Biochemist: The target is a predicted thiol-disulfide isomerase/thioredoxin from Pseudomonadota.

Target sequence: MKKLIILVAMLNVSSINISAEEELLFNLKNNKILPANEAFKLETSLMQDTLKIKWIIEDEYYLYLNSIKVMANKEPIKHKILDSKVLDHEDIFFGKTKILKDKLVISIKNSPFKSLEVSYQGCSEQGFCYPIQKVTII

Starting minibinder: SIIKALIAFFKLGLQNPYLLQEQLEELKGEGGESPEEKLRFIVKFVKKLEEGKKVDKKEVEKFLKLLKQLEFFKQNPQVYEKIKKKLQ

Backbone model:
């Protein structure tokens, strides 16, 4: 918490921007890599006995299928995949794996959770990989 | 190669430098480099790698220490170890 707050406070224009020198050294491209919450957008839908969680995965981005985890009351629970576009993939960081393109919809049995969190990890197709994302649902 | 992937990772992350700064730590109450200073070192080091320039042992040690502070590499020690082996 305090480390995140300090990092946010250091996001003043003068403290967070990479200098023009660093940009020149790397000859940066026009296309920006999106923040994770824009590359991988979450939507939730609650029904009587089912909670659905949808990821909208931006073009040129993907998620690792085996990275999708649901934690209820701080314990892993099983989920069902209702809809997905799964591809075979191989990359330098993780080798052969399965990835998700465009969308993922999962369901879990709705019950009175004290807490509910999802985890997922993905990359841009260009080669930038995000740390594991953890999003609190409840 | 893993080094080419590493170079691409940083070049792409610098298109939105906030992505990399969020992953770095700064020790409170101790004299140390700011996240910006750590990023400047990383940028220069990665540029040397891209250009095929020689990097010395102390530069490699500092780079590896900073690389471990980035959340992606902290979470994926197998990736970190491949890079460490290649740079040593």
């Amino acid at each position: 918490m305090k480390k995140l707050i300090i990092l946010v406070a250091m996001l003043n224009v003068s403290s967070i921007n990479i200098s023009a020198e660093e940009e020149l050294l790397f000859n940066l491209k026009n296309n920006k890599i999106l923040p994770a919450n824009e590359a991988f957008k979450l939507e939730t839908s609650l029904m009587q006995d089912t909670l659905k969680i949808k990821w909208i995965i931006e073009d040129e981005y993907y998620l690792y299928l085996n990275s999708i985890k649901v934690m209820a009351n701080k314990e892993p629970i099983k989920h069902k995949i209702l809809d997905s576009k799964v591809l075979d993939h191989e990359d330098i960081f993780f080798g052969k794996t399965k990835i998700l393109k465009d969308k993922l919809v999962i369901s879990i049995k709705n019950s009175p959770f004290k807490s509910l969190e999802v985890s997922y990890q993905g990359c841009s197709e260009q080669g930038f990989c995000y740390p594991i994302q953890k999003v609190t649902i409840i | 190669s893993i080094i080419k992937a590493l170079i691409a990772f940083f070049k792409l992350g610098l298109q939105n430098p906030y992505l990399l700064q969020e992953q770095l730590e700064e020790l409170k109450g101790e004299g140390g480099e700011s996240p910006e200073e750590k990023l400047r070192f990383i940028v220069k080091f990665v540029k040397k790698l891209e250009e095929g320039k020689k990097v010395d042992k102390k530069e490699v040690e500092k780079f590896l220490k900073l690389l471990k502070q980035l959340e992606f590499f902290k979470q994926n020690p197998q990736v970190y170890e491949k890079i460490k082996k290649k740079l040593q």

Structural biologist: All structures and outcomes here are computed rather than measured, with each edit judged by how a prediction rates the interface.

Biochemist: The first round is A5→F + L14→F in the binder's helix 1. A5 rests against target I92 and F93, and L14 against target F26. What happens?

Structural biologist: It ranks far worse, and the complex cannot be placed reliably. A ring may overcrowd the space alanine fills, though either edit could be responsible.

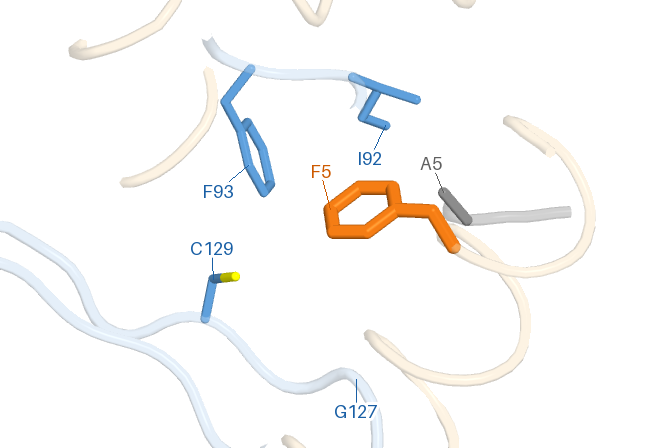
A5→F near target I92 and F93, with the old side chain gray, the new one orange and target residues blue. Dashes in these pictures mark polar contacts in a single prediction; the description keeps to bonds found in a majority of the models.

Biochemist: What about L19→F in helix 2, where leucine meets target I33 and F128?

Structural biologist: Predicted affinity is far lower, again without a trustworthy binding arrangement. Both side chains are hydrophobic, so the rigid ring's size or shape is the likely problem.

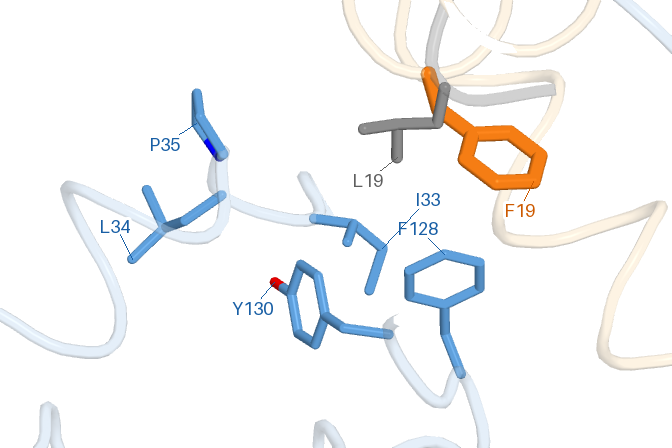
L19→F beside target I33 and F128.

Biochemist: Next is F9→L + L12→V + E36→I + R40→L. In helix 1, F9 touches target F128 and C129, and L12 touches target I33 and Q126 through F128. The helix 3 pair has no stable contacts.

Structural biologist: This ranks lower. The binder shifts, L9 trades target C129 for F93, and V12 loses target G127. L40 reaches target A20, E21 and L24, but that may not compensate for shrinking the helix 1 side chains.

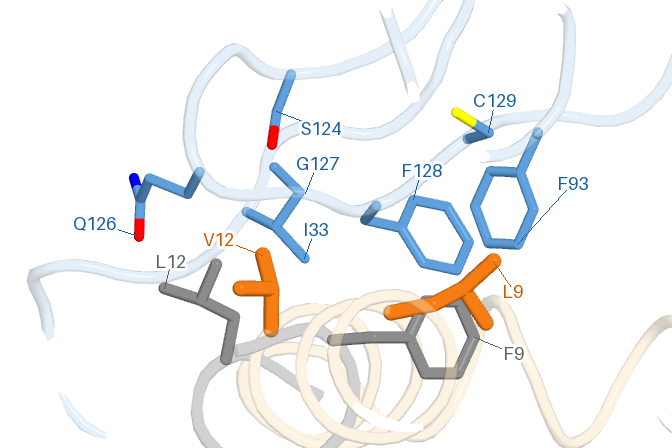
L12→V and F9→L near target I33, F93 and F128.

Biochemist: And E71→H + K82→E? E71 in helix 5 lies against target P131, while K82 in helix 6 grazes target I92 and F93.

Structural biologist: The pair ranks much worse and yields no dependable complex. Both edits alter charge, but the contacts don't reveal the cause.

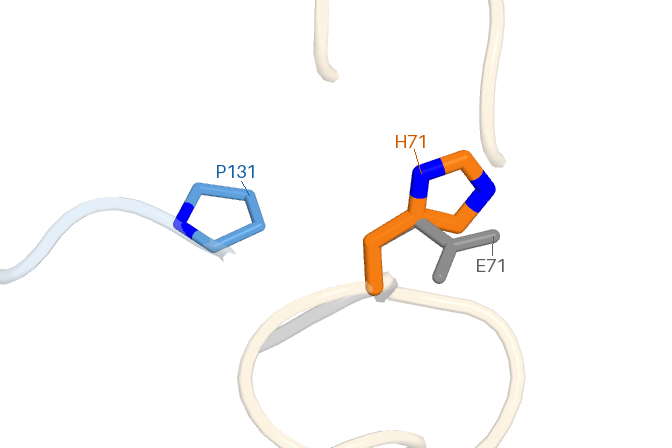
E71→H beside target P131.

Biochemist: How does Q15→S fare? This helix 1 glutamine touches target K32 and hydrogen-bonds to the target backbone at N31 and I33.

Structural biologist: It ranks better and becomes the current lead. The binder resettles with S15 against target L28, while its N16 takes over the bond to the N31 backbone. A shorter side chain probably lets neighbouring residues approach this target loop.

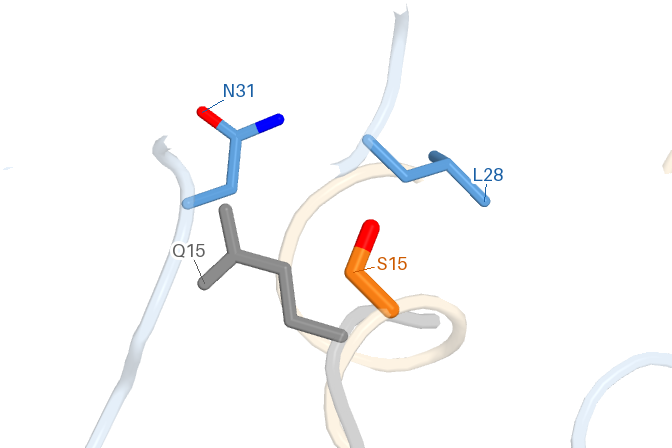
Q15→S near target L28 and N31, with the old binder overlaid on the new pose.

Biochemist: Now F9→L + G13→S in helix 1. F9 leans on target F128, which G13 only brushes.

Structural biologist: Predicted affinity falls far below the current lead's. Both new residues touch target F128 and L9 adds F93, but the binder moves and its N16 loses hold of target N31 through I33. Filling the space beside glycine, or losing the ring, may displace the helix.

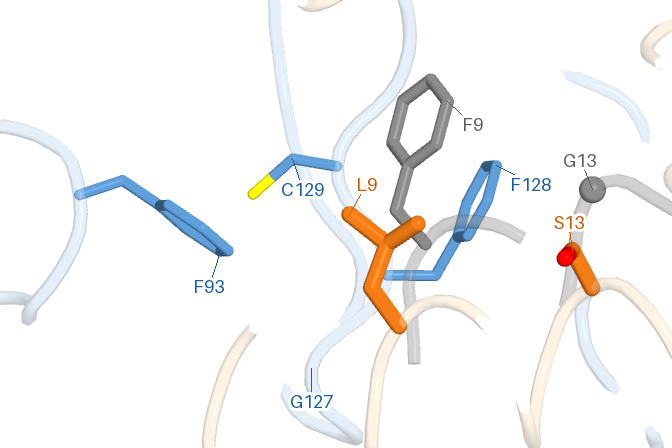
F9→L and G13→S around target F93 and F128.

Biochemist: What does S15→V do, with serine sitting against target L28?

Structural biologist: The ranking is about level, so serine stays. Valine keeps that contact, suggesting that compactness matters more here than the hydroxyl.

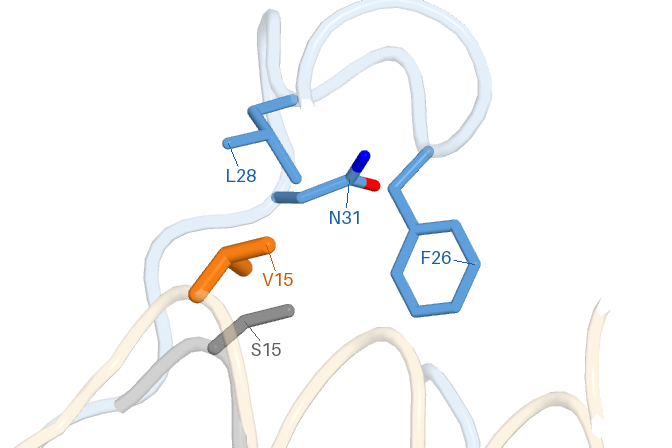
S15→V near target F26, L28 and N31.

Biochemist: Consider A8→T + F9→H in helix 1. A8 skims target Q126, and F9 contacts target F128.

Structural biologist: This ranks higher, and both edits enter the current lead. T8 lightly meets target Q126 and G127. H9 touches target F128 and C129 and hydrogen-bonds to the C129 backbone, while the shifted binder bonds S15 to target N31. A polar ring plausibly suits this mix of aromatic surface and exposed backbone, though threonine may contribute too.

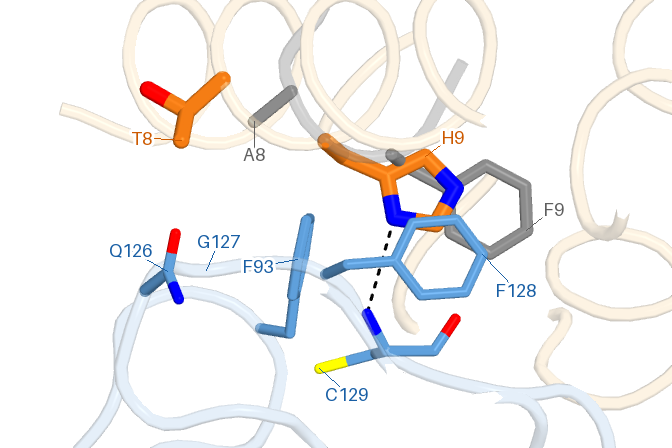
F9→H and A8→T along target Q126 through C129.

Biochemist: Then comes I2→L + K11→E + L12→R + Q75→T. In helix 1, I2 touches target I92 and F93, K11 grazes target N31, and L12 lies across target I33 and Q126 through F128. Q75 in helix 5 meets target P131 and bonds to the I132 backbone.

Structural biologist: It ranks far lower. L2 keeps its partners and E11 finds target F26. R12 bonds to the target's Q126 backbone but gives up G127 and F128, and T75 loses glutamine's hydrogen bond. H9 loses its bond as well. Charge on a hydrophobic patch and a shorter reach at 75 are both plausible costs.

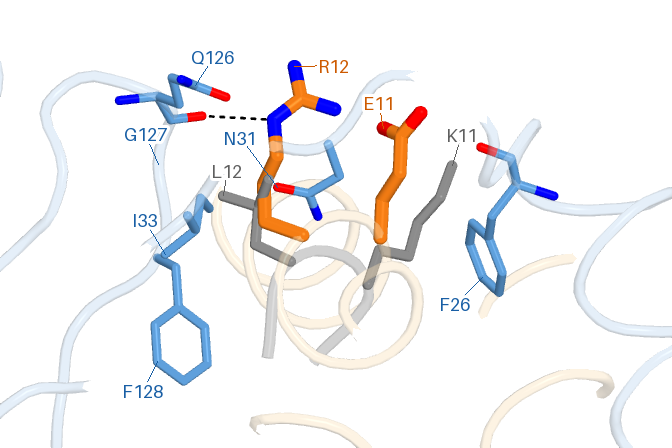
L12→R and K11→E near target F26, I33 and Q126.

Biochemist: What of Q23→Y + V43→A + E71→D + I83→V? Q23 in helix 2 brushes target F128, and E71 touches target P131. V43 in helix 3 and I83 in helix 6 have no lasting target partners.

Structural biologist: Predicted affinity is higher, and all four carry into the current lead. Y23 and D71 retain the old contacts, A43 skims target L25, and V83 stays clear. Binder K82 gains a hydrogen bond to the target's I92 backbone, which may help, but no single edit can be credited.

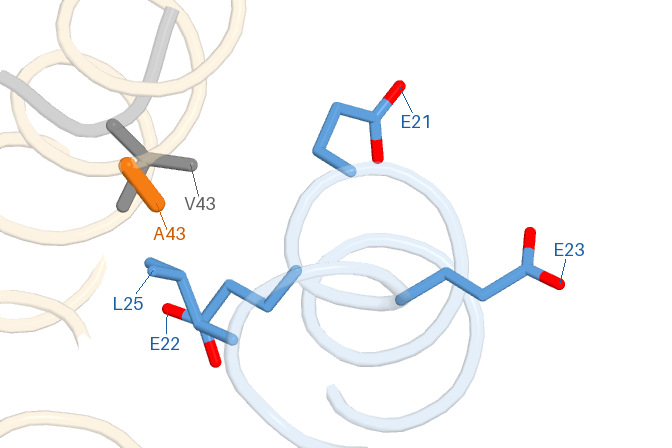
V43→A near target E22 and L25.

Biochemist: How about S1→Q + H9→Y + R40→K + K54→E? The terminal S1 grazes target I92, H9 touches target F128 and C129, R40 skims target N17 and I18, and K54 is in a loop without contacts.

Structural biologist: There is little change in rank, and none is kept. Y9 holds target F128 but loses C129, while K40 forms a salt bridge with target E22. Another ring seems tolerable at 9, unless gains and losses cancel.

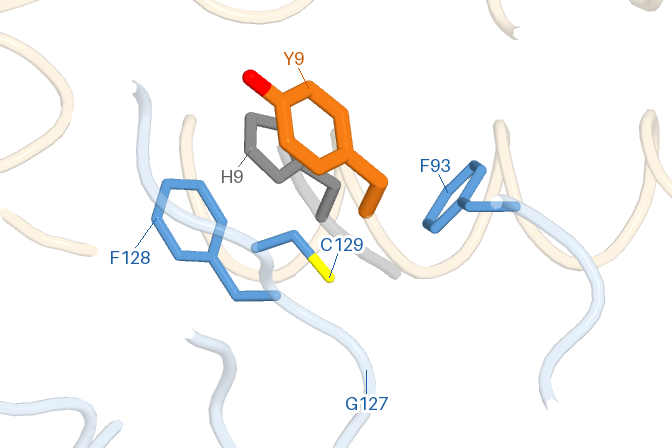
H9→Y beside target F128 and C129.

Biochemist: And Y23→M + L39→T? Y23 lightly touches target F128, while L39 in helix 3 has no regular partner.

Structural biologist: It ranks much the same, leaving the current lead in place. Flexible methionine settles more fully against target F128, apparently to little benefit, and T39 remains uninvolved.

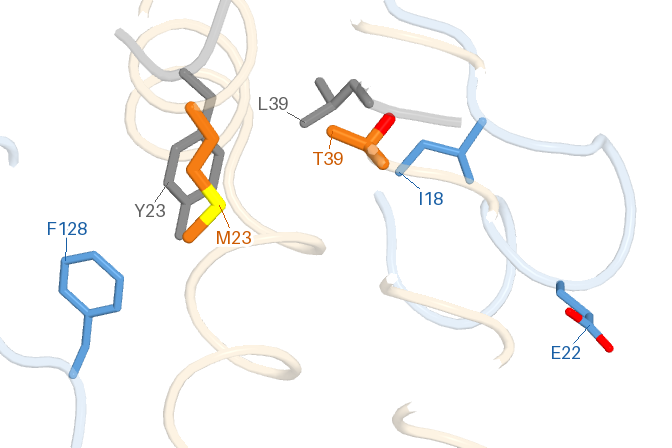
Y23→M and L39→T with target I18, E22 and F128.

Biochemist: What about F10→Y, at a helix 1 position with no stable target contact?

Structural biologist: That ranks worse. Tyrosine makes none either, so the interface doesn't explain it. The hydroxyl might disturb the binder's own core.

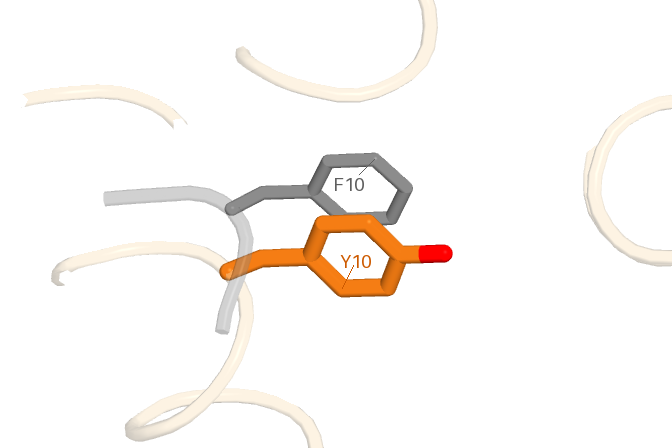
F10→Y, with no target residue close enough to show.

Biochemist: Take N16→M + L19→S. N16, in the loop after helix 1, hydrogen-bonds to target N31 and the I33 backbone. L19 lies against target I33 and F128.

Structural biologist: Predicted affinity is lower. M16 touches target I33 but cannot make those bonds, and S19 only grazes target F128. The binder shifts, and its L12 and S15 also lose their bonds to target N31. Losing polar anchoring, hydrophobic cover or both could account for it.

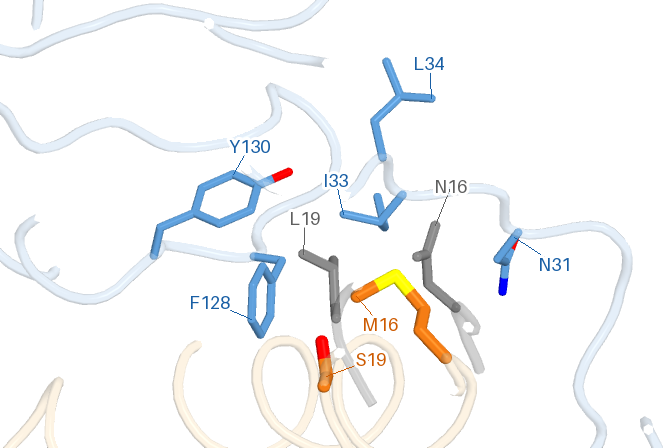
N16→M and L19→S near target N31, I33 and F128.

Biochemist: Next, L6→V + Q75→L. L6 in helix 1 brushes target F93, and Q75 touches target P131 and bonds to the I132 backbone.

Structural biologist: The variant ranks below the current lead. V6 still brushes target F93, but L75 makes only slight contact with target I132. Like threonine earlier, it loses the backbone bond, which points to glutamine's amide, though neither replacement comes alone.

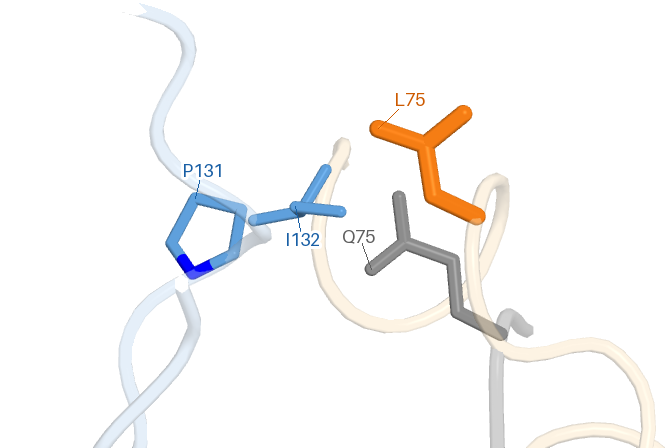
Q75→L beside target P131 and I132.

Biochemist: What happens with I2→Y + S15→L + L39→R + E50→M? I2 touches target I92 and F93, and S15 bonds to target N31. The helix 3 pair lacks consistent contacts.

Structural biologist: It ranks far worse, with no credible placement of the binder. Bulk at 15 would fit the advantage of serine over glutamine, but any of these edits could contribute.

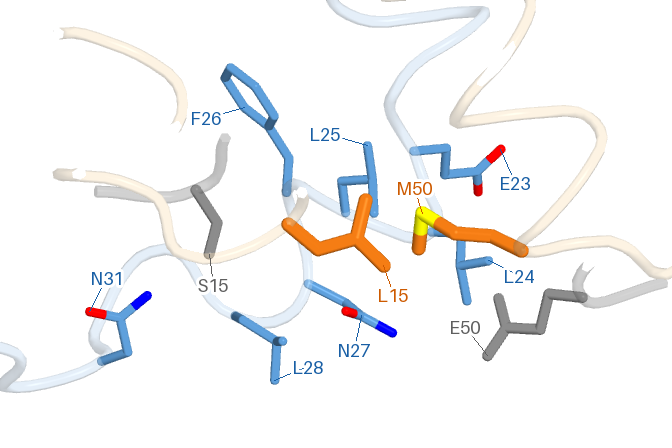
S15→L and E50→M near target F26, L28 and N31, with the variant overlaid on the earlier design's pose.

Biochemist: And R40→K + Q78→E? R40 skims target N17 and I18, and Q78 in helix 6 rests on target F94.

Structural biologist: Predicted affinity is essentially unchanged, so neither is kept. K40 meets target E21, E78 leaves target F94, and binder K82 loses its bond to target I92. These peripheral contacts may be minor or may offset each other.

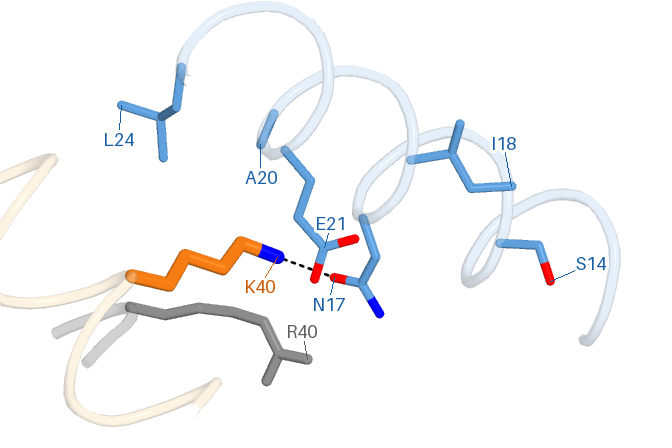
R40→K near target N17, I18 and E21.

Biochemist: Which design is best overall?

Structural biologist: The one carrying A8→T + F9→H + Q15→S + Q23→Y + V43→A + E71→D + I83→V. It ranks far better than the start, with a confidently predicted interface.

Its sequence is: SIIKALITHFKLGLSNPYLLQEYLEELKGEGGESPEEKLRFIAKFVKKLEEGKKVDKKEVEKFLKLLKQLDFFKQNPQVYEKVKKKLQ

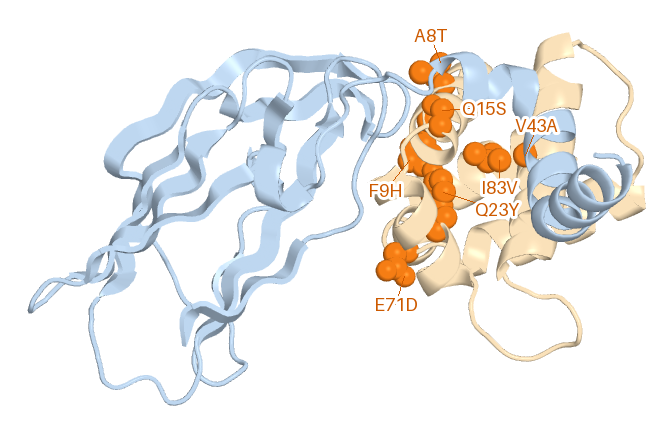
The final complex, with the target pale blue, the binder pale orange and side chains that differ from the start as orange spheres.

Biochemist: So what does this target want from a binder?

Structural biologist: The predictions favor hydrophobic cover in two places. Binder I2, A5, F72 and V79 gather around target I92, F93 and F94, while L12 and L19 cover target I33 and F128. A ring at binder position 9, histidine in the best design, sits against F128 and C129.

They also favor polar partners for the target's loops: binder N16 for N31 and the I33 backbone, Q75 for the I132 backbone, and perhaps K82 for the backbone at I92 and F93. Position 15 does best when compact, while 23 and 40 appear tolerant.

The clearest edits to avoid are phenylalanine at 19 and tyrosine at 10. Combined edits also caution against bulk at 5 or 15, leucine at 9, a smaller or charged residue at 12, and losing the amides at 16 and 75.